Interviewer: The target is the transcription elongation factor GreAB from a Syntrophomonadaceae bacterium.

Target sequence: MGKTKLSFPVLEKLQTHLACIEEEKCQLMDRIFPHISQERADFENELENYVDQLSRFIKSAKKSETQVDSVPFVVIGSEVTVLDLKRKKPLTFKLVGPCDDSKSGCISCMSPVGRSLVLRKVDEAVSVEVPAGLFQYRVQAINM

Starting nanobody, numbered sequentially along the chain: EVQLVESGGGLVQAGGSLRLSCVASGIDIGRLFLAWYRQPPGNERDWVATIYYDDLDYADSVKGRFTVSRDNAKNTLYLQMNSLEPEDTATYYCWDLFLDIWGQGTLVTVSS

In silico complex, binder last:
Amino acid sequence: MGKTKLSFPVLEKLQTHLACIEEEKCQLMDRIFPHISQERADFENELENYVDQLSRFIKSAKKSETQVDSVPFVVIGSEVTVLDLKRKKPLTFKLVGPCDDSKSGCISCMSPVGRSLVLRKVDEAVSVEVPAGLFQYRVQAINM
Amino acid sequence: EVQLVESGGGLVQAGGSLRLSCVASGIDIGRLFLAWYRQPPGNERDWVATIYYDDLDYADSVKGRFTVSRDNAKNTLYLQMNSLEPEDTATYYCWDLFLDIWGQGTLVTVSS
């Protein structure tokens, strides 16, 4: 397994993102899920897994003076291109956090599809249950 | 801030027609994955129709009677409802899949 090289600006962004999540985790959980529930437990497990995976990636990455910005999975704040498998149309979103203002071209990490994107890798295919049936997609690209 | 606001509901006789509007603010409606839902009194929300780019899908119960359209210049989604029946009585909502936001709803009452 080769080590990923990250530019100093990208590495700093990821470290800052991780620190903010760790600092605000309990506050965020209490705002979104104020009561004990299975949904709260599931979200907490997802968030802990995200923090763990991101932390391990940051620790394993090599600093590079060249601009090599290779991130192997979807992180909150990244721009993601997916292929809608049923309609055969590409979609590009910026994945945003639960407290960010929604804008054109964004997808909420709290939405069913947005939540399913976190930590996905290029070429991974996913099926998500949504009110209109199944939304099926494959990750095509991840940009920072 | 992104908002969806429905309007156009009201009382209509069976066999009549009504057009609902969903106006989006803060976002370009042309790229959203939008749906109409309805909640009959005392029941759960039911899917009615979906529009995504040029793809349109309809629930079997409304096919041939309801038509979804979009006016990008007015940033508005429409639901044209024809041949209305008393079972179409419900509060109608628009919803966006990607942002997971709902409008406030507009009430449609179809009298026999």

Designer: Every structure and effect here is a computer prediction, with no experiment to confirm it.

Interviewer: What does the first candidate, D55→M/L99→H, do?

Designer: It ranks worse than the starting design, our template. The binder's D55, in CDR2, forms a salt bridge with the target's R87, and its L99, in CDR3, rests against the target's S102 and C106. Methionine removes the charge and histidine makes a greasy contact more polar. Either could matter, but the candidate has no reliable placement to inspect.

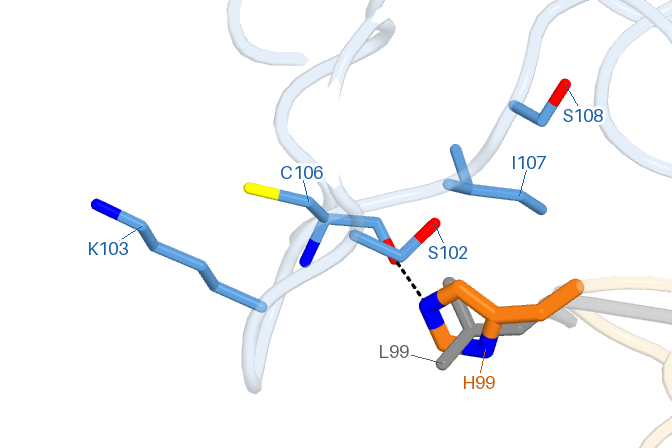
L99→H near the target's S102, C106 and I107, with the old side chain gray, the new one orange and target residues blue. Only one of the repeated predictions is pictured each time, with dashes for its possible hydrogen bonds; the discussion ignores those that don't recur across predictions.

Interviewer: How about Y53→K/F98→W?

Designer: Computed binding goes down, and the model cannot settle on a complex. The binder's Y53, in CDR2, only grazes the target's K89 and L91, so lysine would put like charges close together. Its F98, in CDR3, nestles against the target's F93, I107 and F135, where tryptophan needs more room. This pair cannot separate the effects.

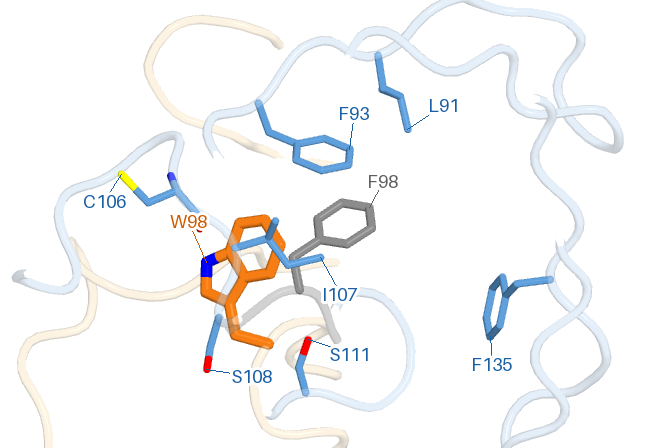
F98→W among the target's F93, I107 and F135.

Interviewer: And L99→I alone?

Designer: That is predicted to weaken binding, and the docking becomes uncertain. Isoleucine is as hydrophobic as leucine but branches closer to the backbone. I infer that shape matters where this residue meets the target's S102 and C106.

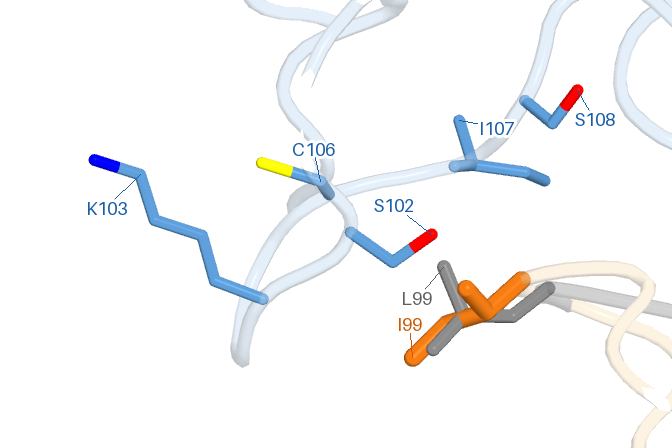
L99→I beside the target's S102, C106 and S108.

Interviewer: What happens with Y53→R/D100→N?

Designer: The candidate ranks worse and lacks a dependable binding mode. Arginine again brings positive charge near the target's K89. Asparagine neutralizes the binder's D100, a CDR3 residue lying against the target's S111. Both make the binder more positive, but neither can be singled out.

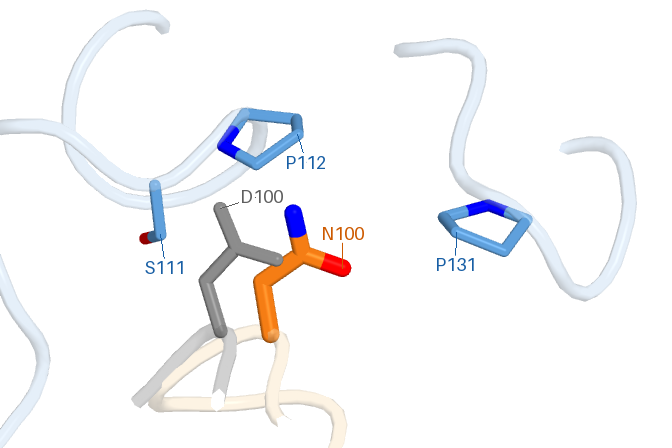
D100→N with the target's S111, P112 and P131.

Interviewer: What about W95→L in CDR3?

Designer: Computed binding drops. The binder's W95 lies against P131 in a target loop, and broad aromatic faces often suit proline rings. Leucine offers no such face, which may be why no convincing complex emerges.

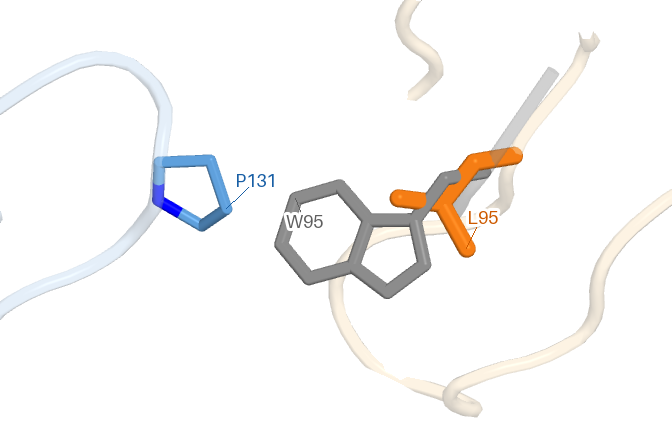
W95→L next to the target's P131.

Interviewer: And W95→V?

Designer: It also ranks below the template, with its placement unresolved. Valine is smaller still and would cover less of the target's P131. Together, these substitutions suggest that hydrophobicity alone cannot replace tryptophan's size or shape.

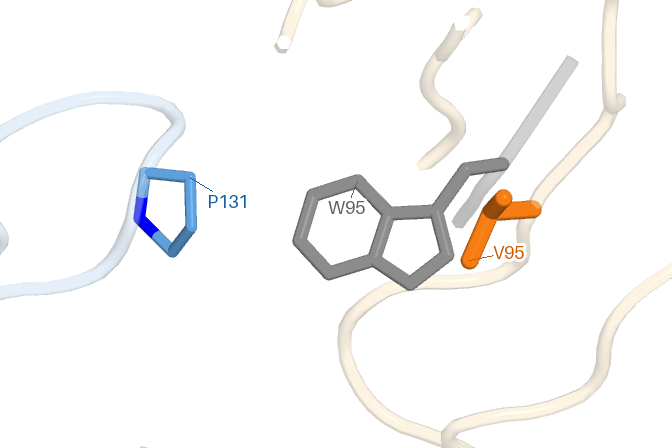
W95→V next to the target's P131.

Interviewer: How does F98→W fare by itself?

Designer: It is predicted to weaken binding, so it needs no help from lysine at 53 to unsettle the complex. Besides its ring contacts, the binder's F98 makes a backbone-to-backbone hydrogen bond with the target's strand residue S108, and its backbone also bonds to the target's S111. A bulkier ring might disturb that arrangement.

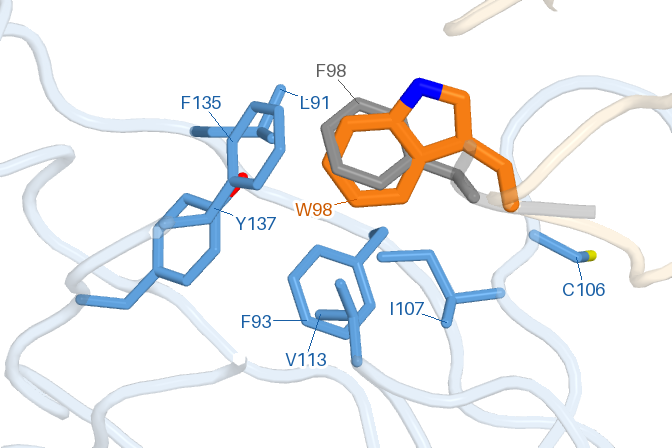
F98→W amid the target's F93, I107, F135 and Y137.

Interviewer: What comes of I27→S/F98→D?

Designer: Computed binding falls, with no trustworthy geometry. Serine shortens the binder's I27, which reaches from CDR1 to the target's S104. Aspartate replaces the ring at 98 with a charge facing the target's hydrophobic F93 and I107. I suspect that charge is costly, though the serine may contribute.

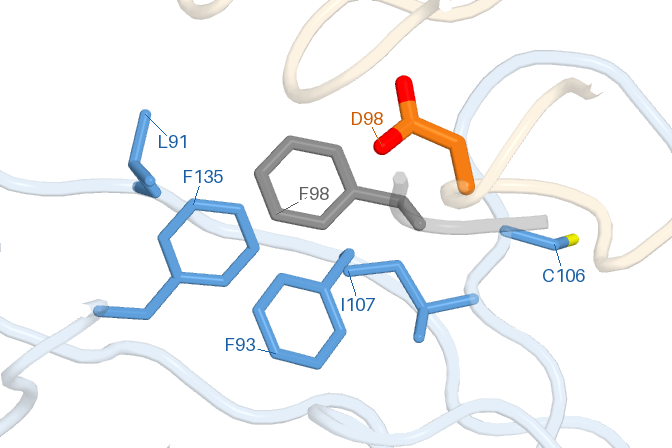
F98→D facing the target's F93, I107 and F135.

Interviewer: And F98→Y?

Designer: This ranks better and becomes the template. Tyrosine keeps the contacts with the target's F93 and I107 and the backbone bonds to S108 and S111, while its hydroxyl can now hydrogen-bond to the target's Y137. That bond plausibly outweighs the losses: position 98 leaves the target's F135, and the binder's W95 and L97 leave the target's P131 and V130, respectively.

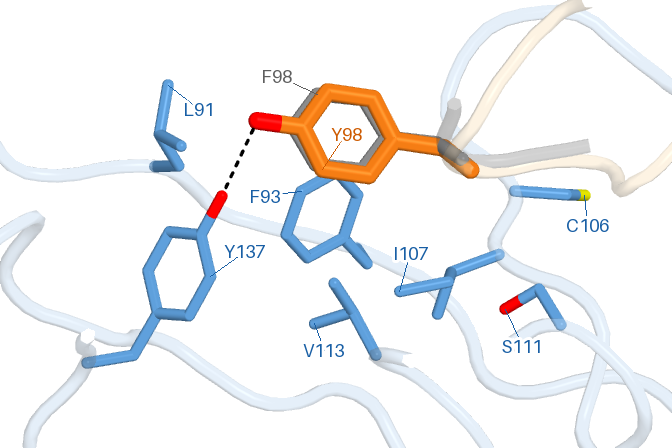
F98→Y with the target's F93, I107, S111 and Y137.

Interviewer: What does I27→N/Y53→E do on that template?

Designer: It is predicted to strengthen binding, and both substitutions carry forward. The binder's N27 still touches the target's S104, now as a polar partner. Its E53 turns simple contact with the target's K89 into a salt bridge, while its framework residue V2 slips off the target's S102. Charge pairing is an appealing explanation, but the substitutions arrive together.

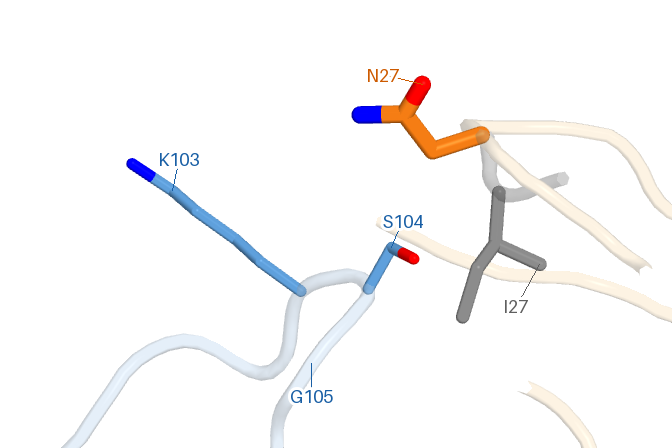
I27→N beside the target's K103, S104 and G105.

Interviewer: What about D100→N alone?

Designer: Computed binding goes down. The binder's N100 still touches the target's S111, and it adds contact with the target's M110, including a hydrogen bond to its backbone. The binder's V2 also returns to the target's S102. These gains do not explain the decline.

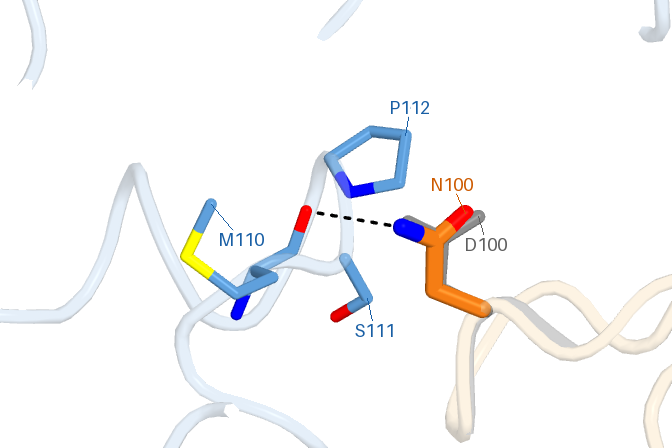
D100→N near the target's M110, S111 and P112.

Interviewer: And E53→Y/D100→N?

Designer: That ranks far worse. N100 and V2 gain the same contacts as before, while the binder's Y53 leans on the target's R87 and K89 without a salt bridge. Since the drop exceeds that from D100→N alone, glutamate at 53 seems to help in this setting.

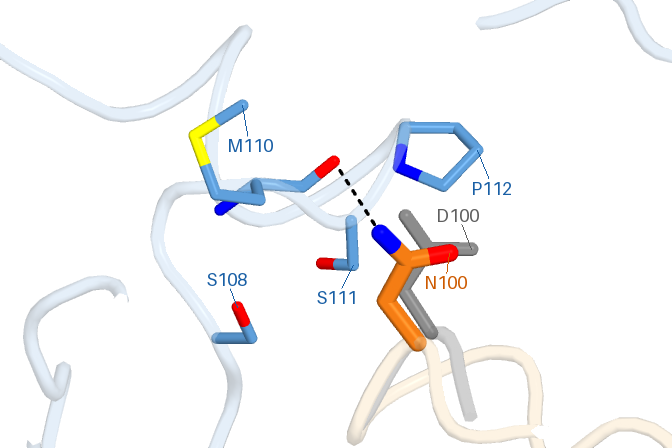
D100→N alongside the target's S108, M110 and S111.

Interviewer: How does F33→V in CDR1 turn out?

Designer: Computed binding goes up, making this the new template. Valine touches the target's F135 just as phenylalanine does, and the gains appear elsewhere. The binder's R31 hydrogen-bonds to the backbone of the target's T92, its T50 meets the target's A132, and its Y52 hydrogen-bonds to the target's D84. Removing bulk may let CDR1 and CDR2 settle closer.

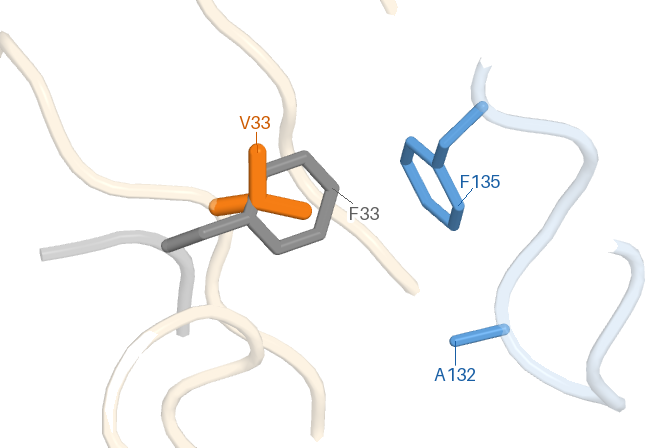
F33→V by the target's A132 and F135.

Interviewer: With V33 in place, what does E53→Y do?

Designer: It ranks about the same, so the template keeps E53. Tyrosine retains contact with the target's R87 but gives up the salt bridge to K89. That bridge looks dispensable here, perhaps because the contacts accompanying V33 now support this region.

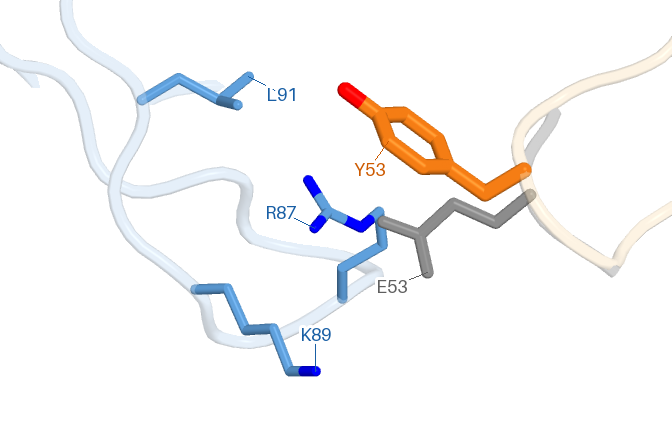
E53→Y near the target's R87, K89 and L91.

Interviewer: And E53→Y/D100→N on this template?

Designer: Computed binding is essentially unchanged, and neither substitution is kept. The bridge to the target's K89 disappears, N100 bonds to the backbone of the target's M110, and the binder's D55 loses its close packing against the target's R87. The same pair ranks far worse with F33, so its cost depends on the rest of the binder.

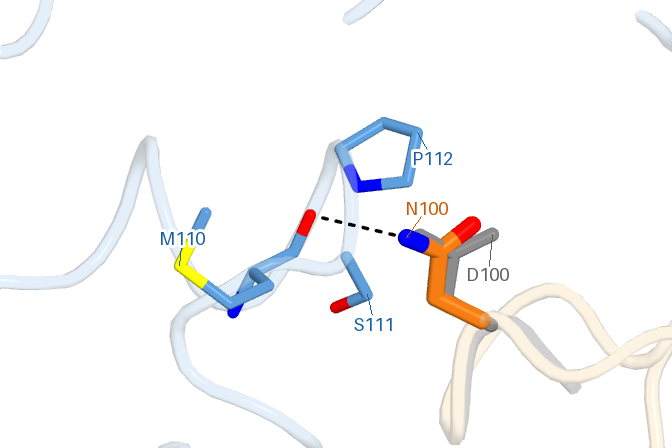
D100→N with the target's M110, S111 and P112.

Interviewer: What about Y98→R?

Designer: It is predicted to weaken binding greatly, leaving no credible complex. Arginine can donate hydrogen bonds, but it replaces the aromatic ring against the target's F93 and I107 with a flexible, charged chain, and may not preserve the bond to Y137. Taken with the other substitutions here, this suggests the site favors an uncharged, single aromatic ring.

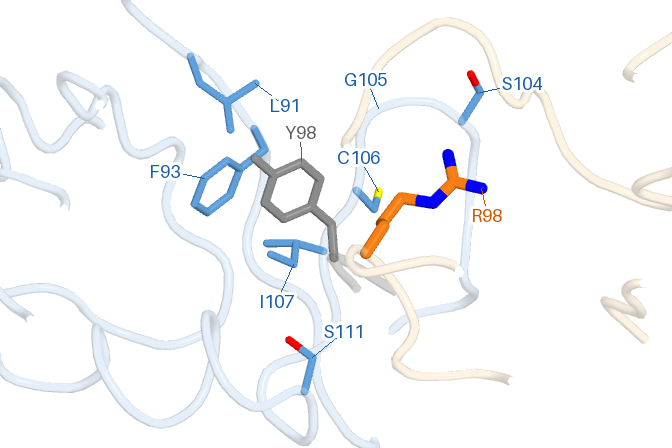
Y98→R among the target's L91, F93, I107 and S111.

Interviewer: And D100→N alone, now with V33?

Designer: The ranking holds roughly steady, and D100 stays. Asparagine again touches the target's M110 and S111 and bonds to the M110 backbone, while the binder's R31 loses its bond to the target's T92. That extra hydrogen bond at 100 brings no predicted advantage on either template.

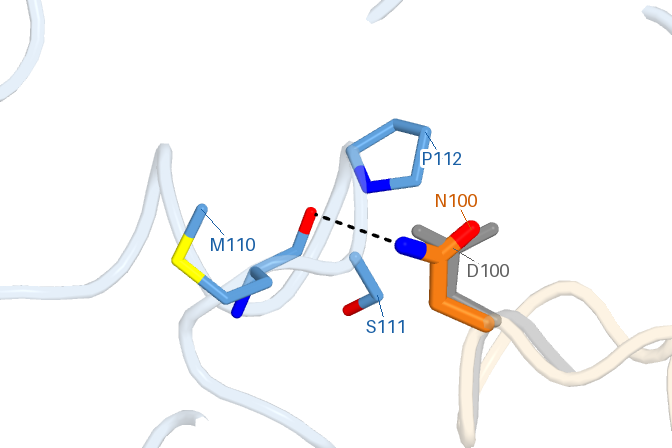
D100→N beside the target's M110, S111 and P112.

Interviewer: Which design comes out best overall?

Designer: The one carrying I27→N/F33→V/Y53→E/F98→Y. It ranks far better than the start, and its interface is predicted with confidence.

Its sequence is: EVQLVESGGGLVQAGGSLRLSCVASGNDIGRLVLAWYRQPPGNERDWVATIYEDDLDYADSVKGRFTVSRDNAKNTLYLQMNSLEPEDTATYYCWDLYLDIWGQGTLVTVSS

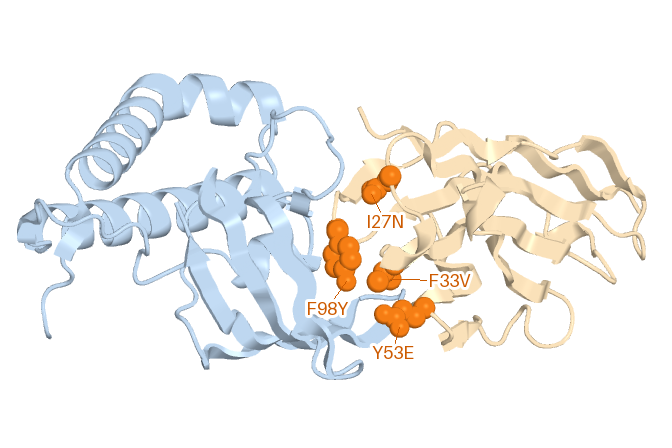
The whole final complex, with the target pale blue, the binder pale orange and side chains that differ from the start as orange spheres.

Interviewer: What does this target want from a binder?

Designer: The predictions favor a CDR3 anchored by tyrosine at 98, with its ring against the target's F93 and I107, its hydroxyl toward Y137 and its backbone bonded to S108 and S111. Around it, they favor the binder's large W95, now against the target's P112 and A132, and its L99 against the target's C106. The binder's L97 adds hydrophobic contact with the target's P112, V113 and F135, and its framework residues Y37 and W47 cover the target's P131, though these three positions are untested.

At binder position 33, the compact valine is favored, with R31, T50 and Y52 making contacts nearby. Toward the edges, the modelled complex pairs the binder's N27 with the target's S104, and its acidic E53 and D55 with the target's K89 and R87, respectively. With V33 present, tyrosine at 53 and asparagine at 100 are tolerated without predicted gain.

The predictions argue against tryptophan or arginine at 98, leucine or valine at 95, and isoleucine at 99. Aspartate at 98 and positive charge at 53 also look unfavorable, although that evidence comes only from paired substitutions.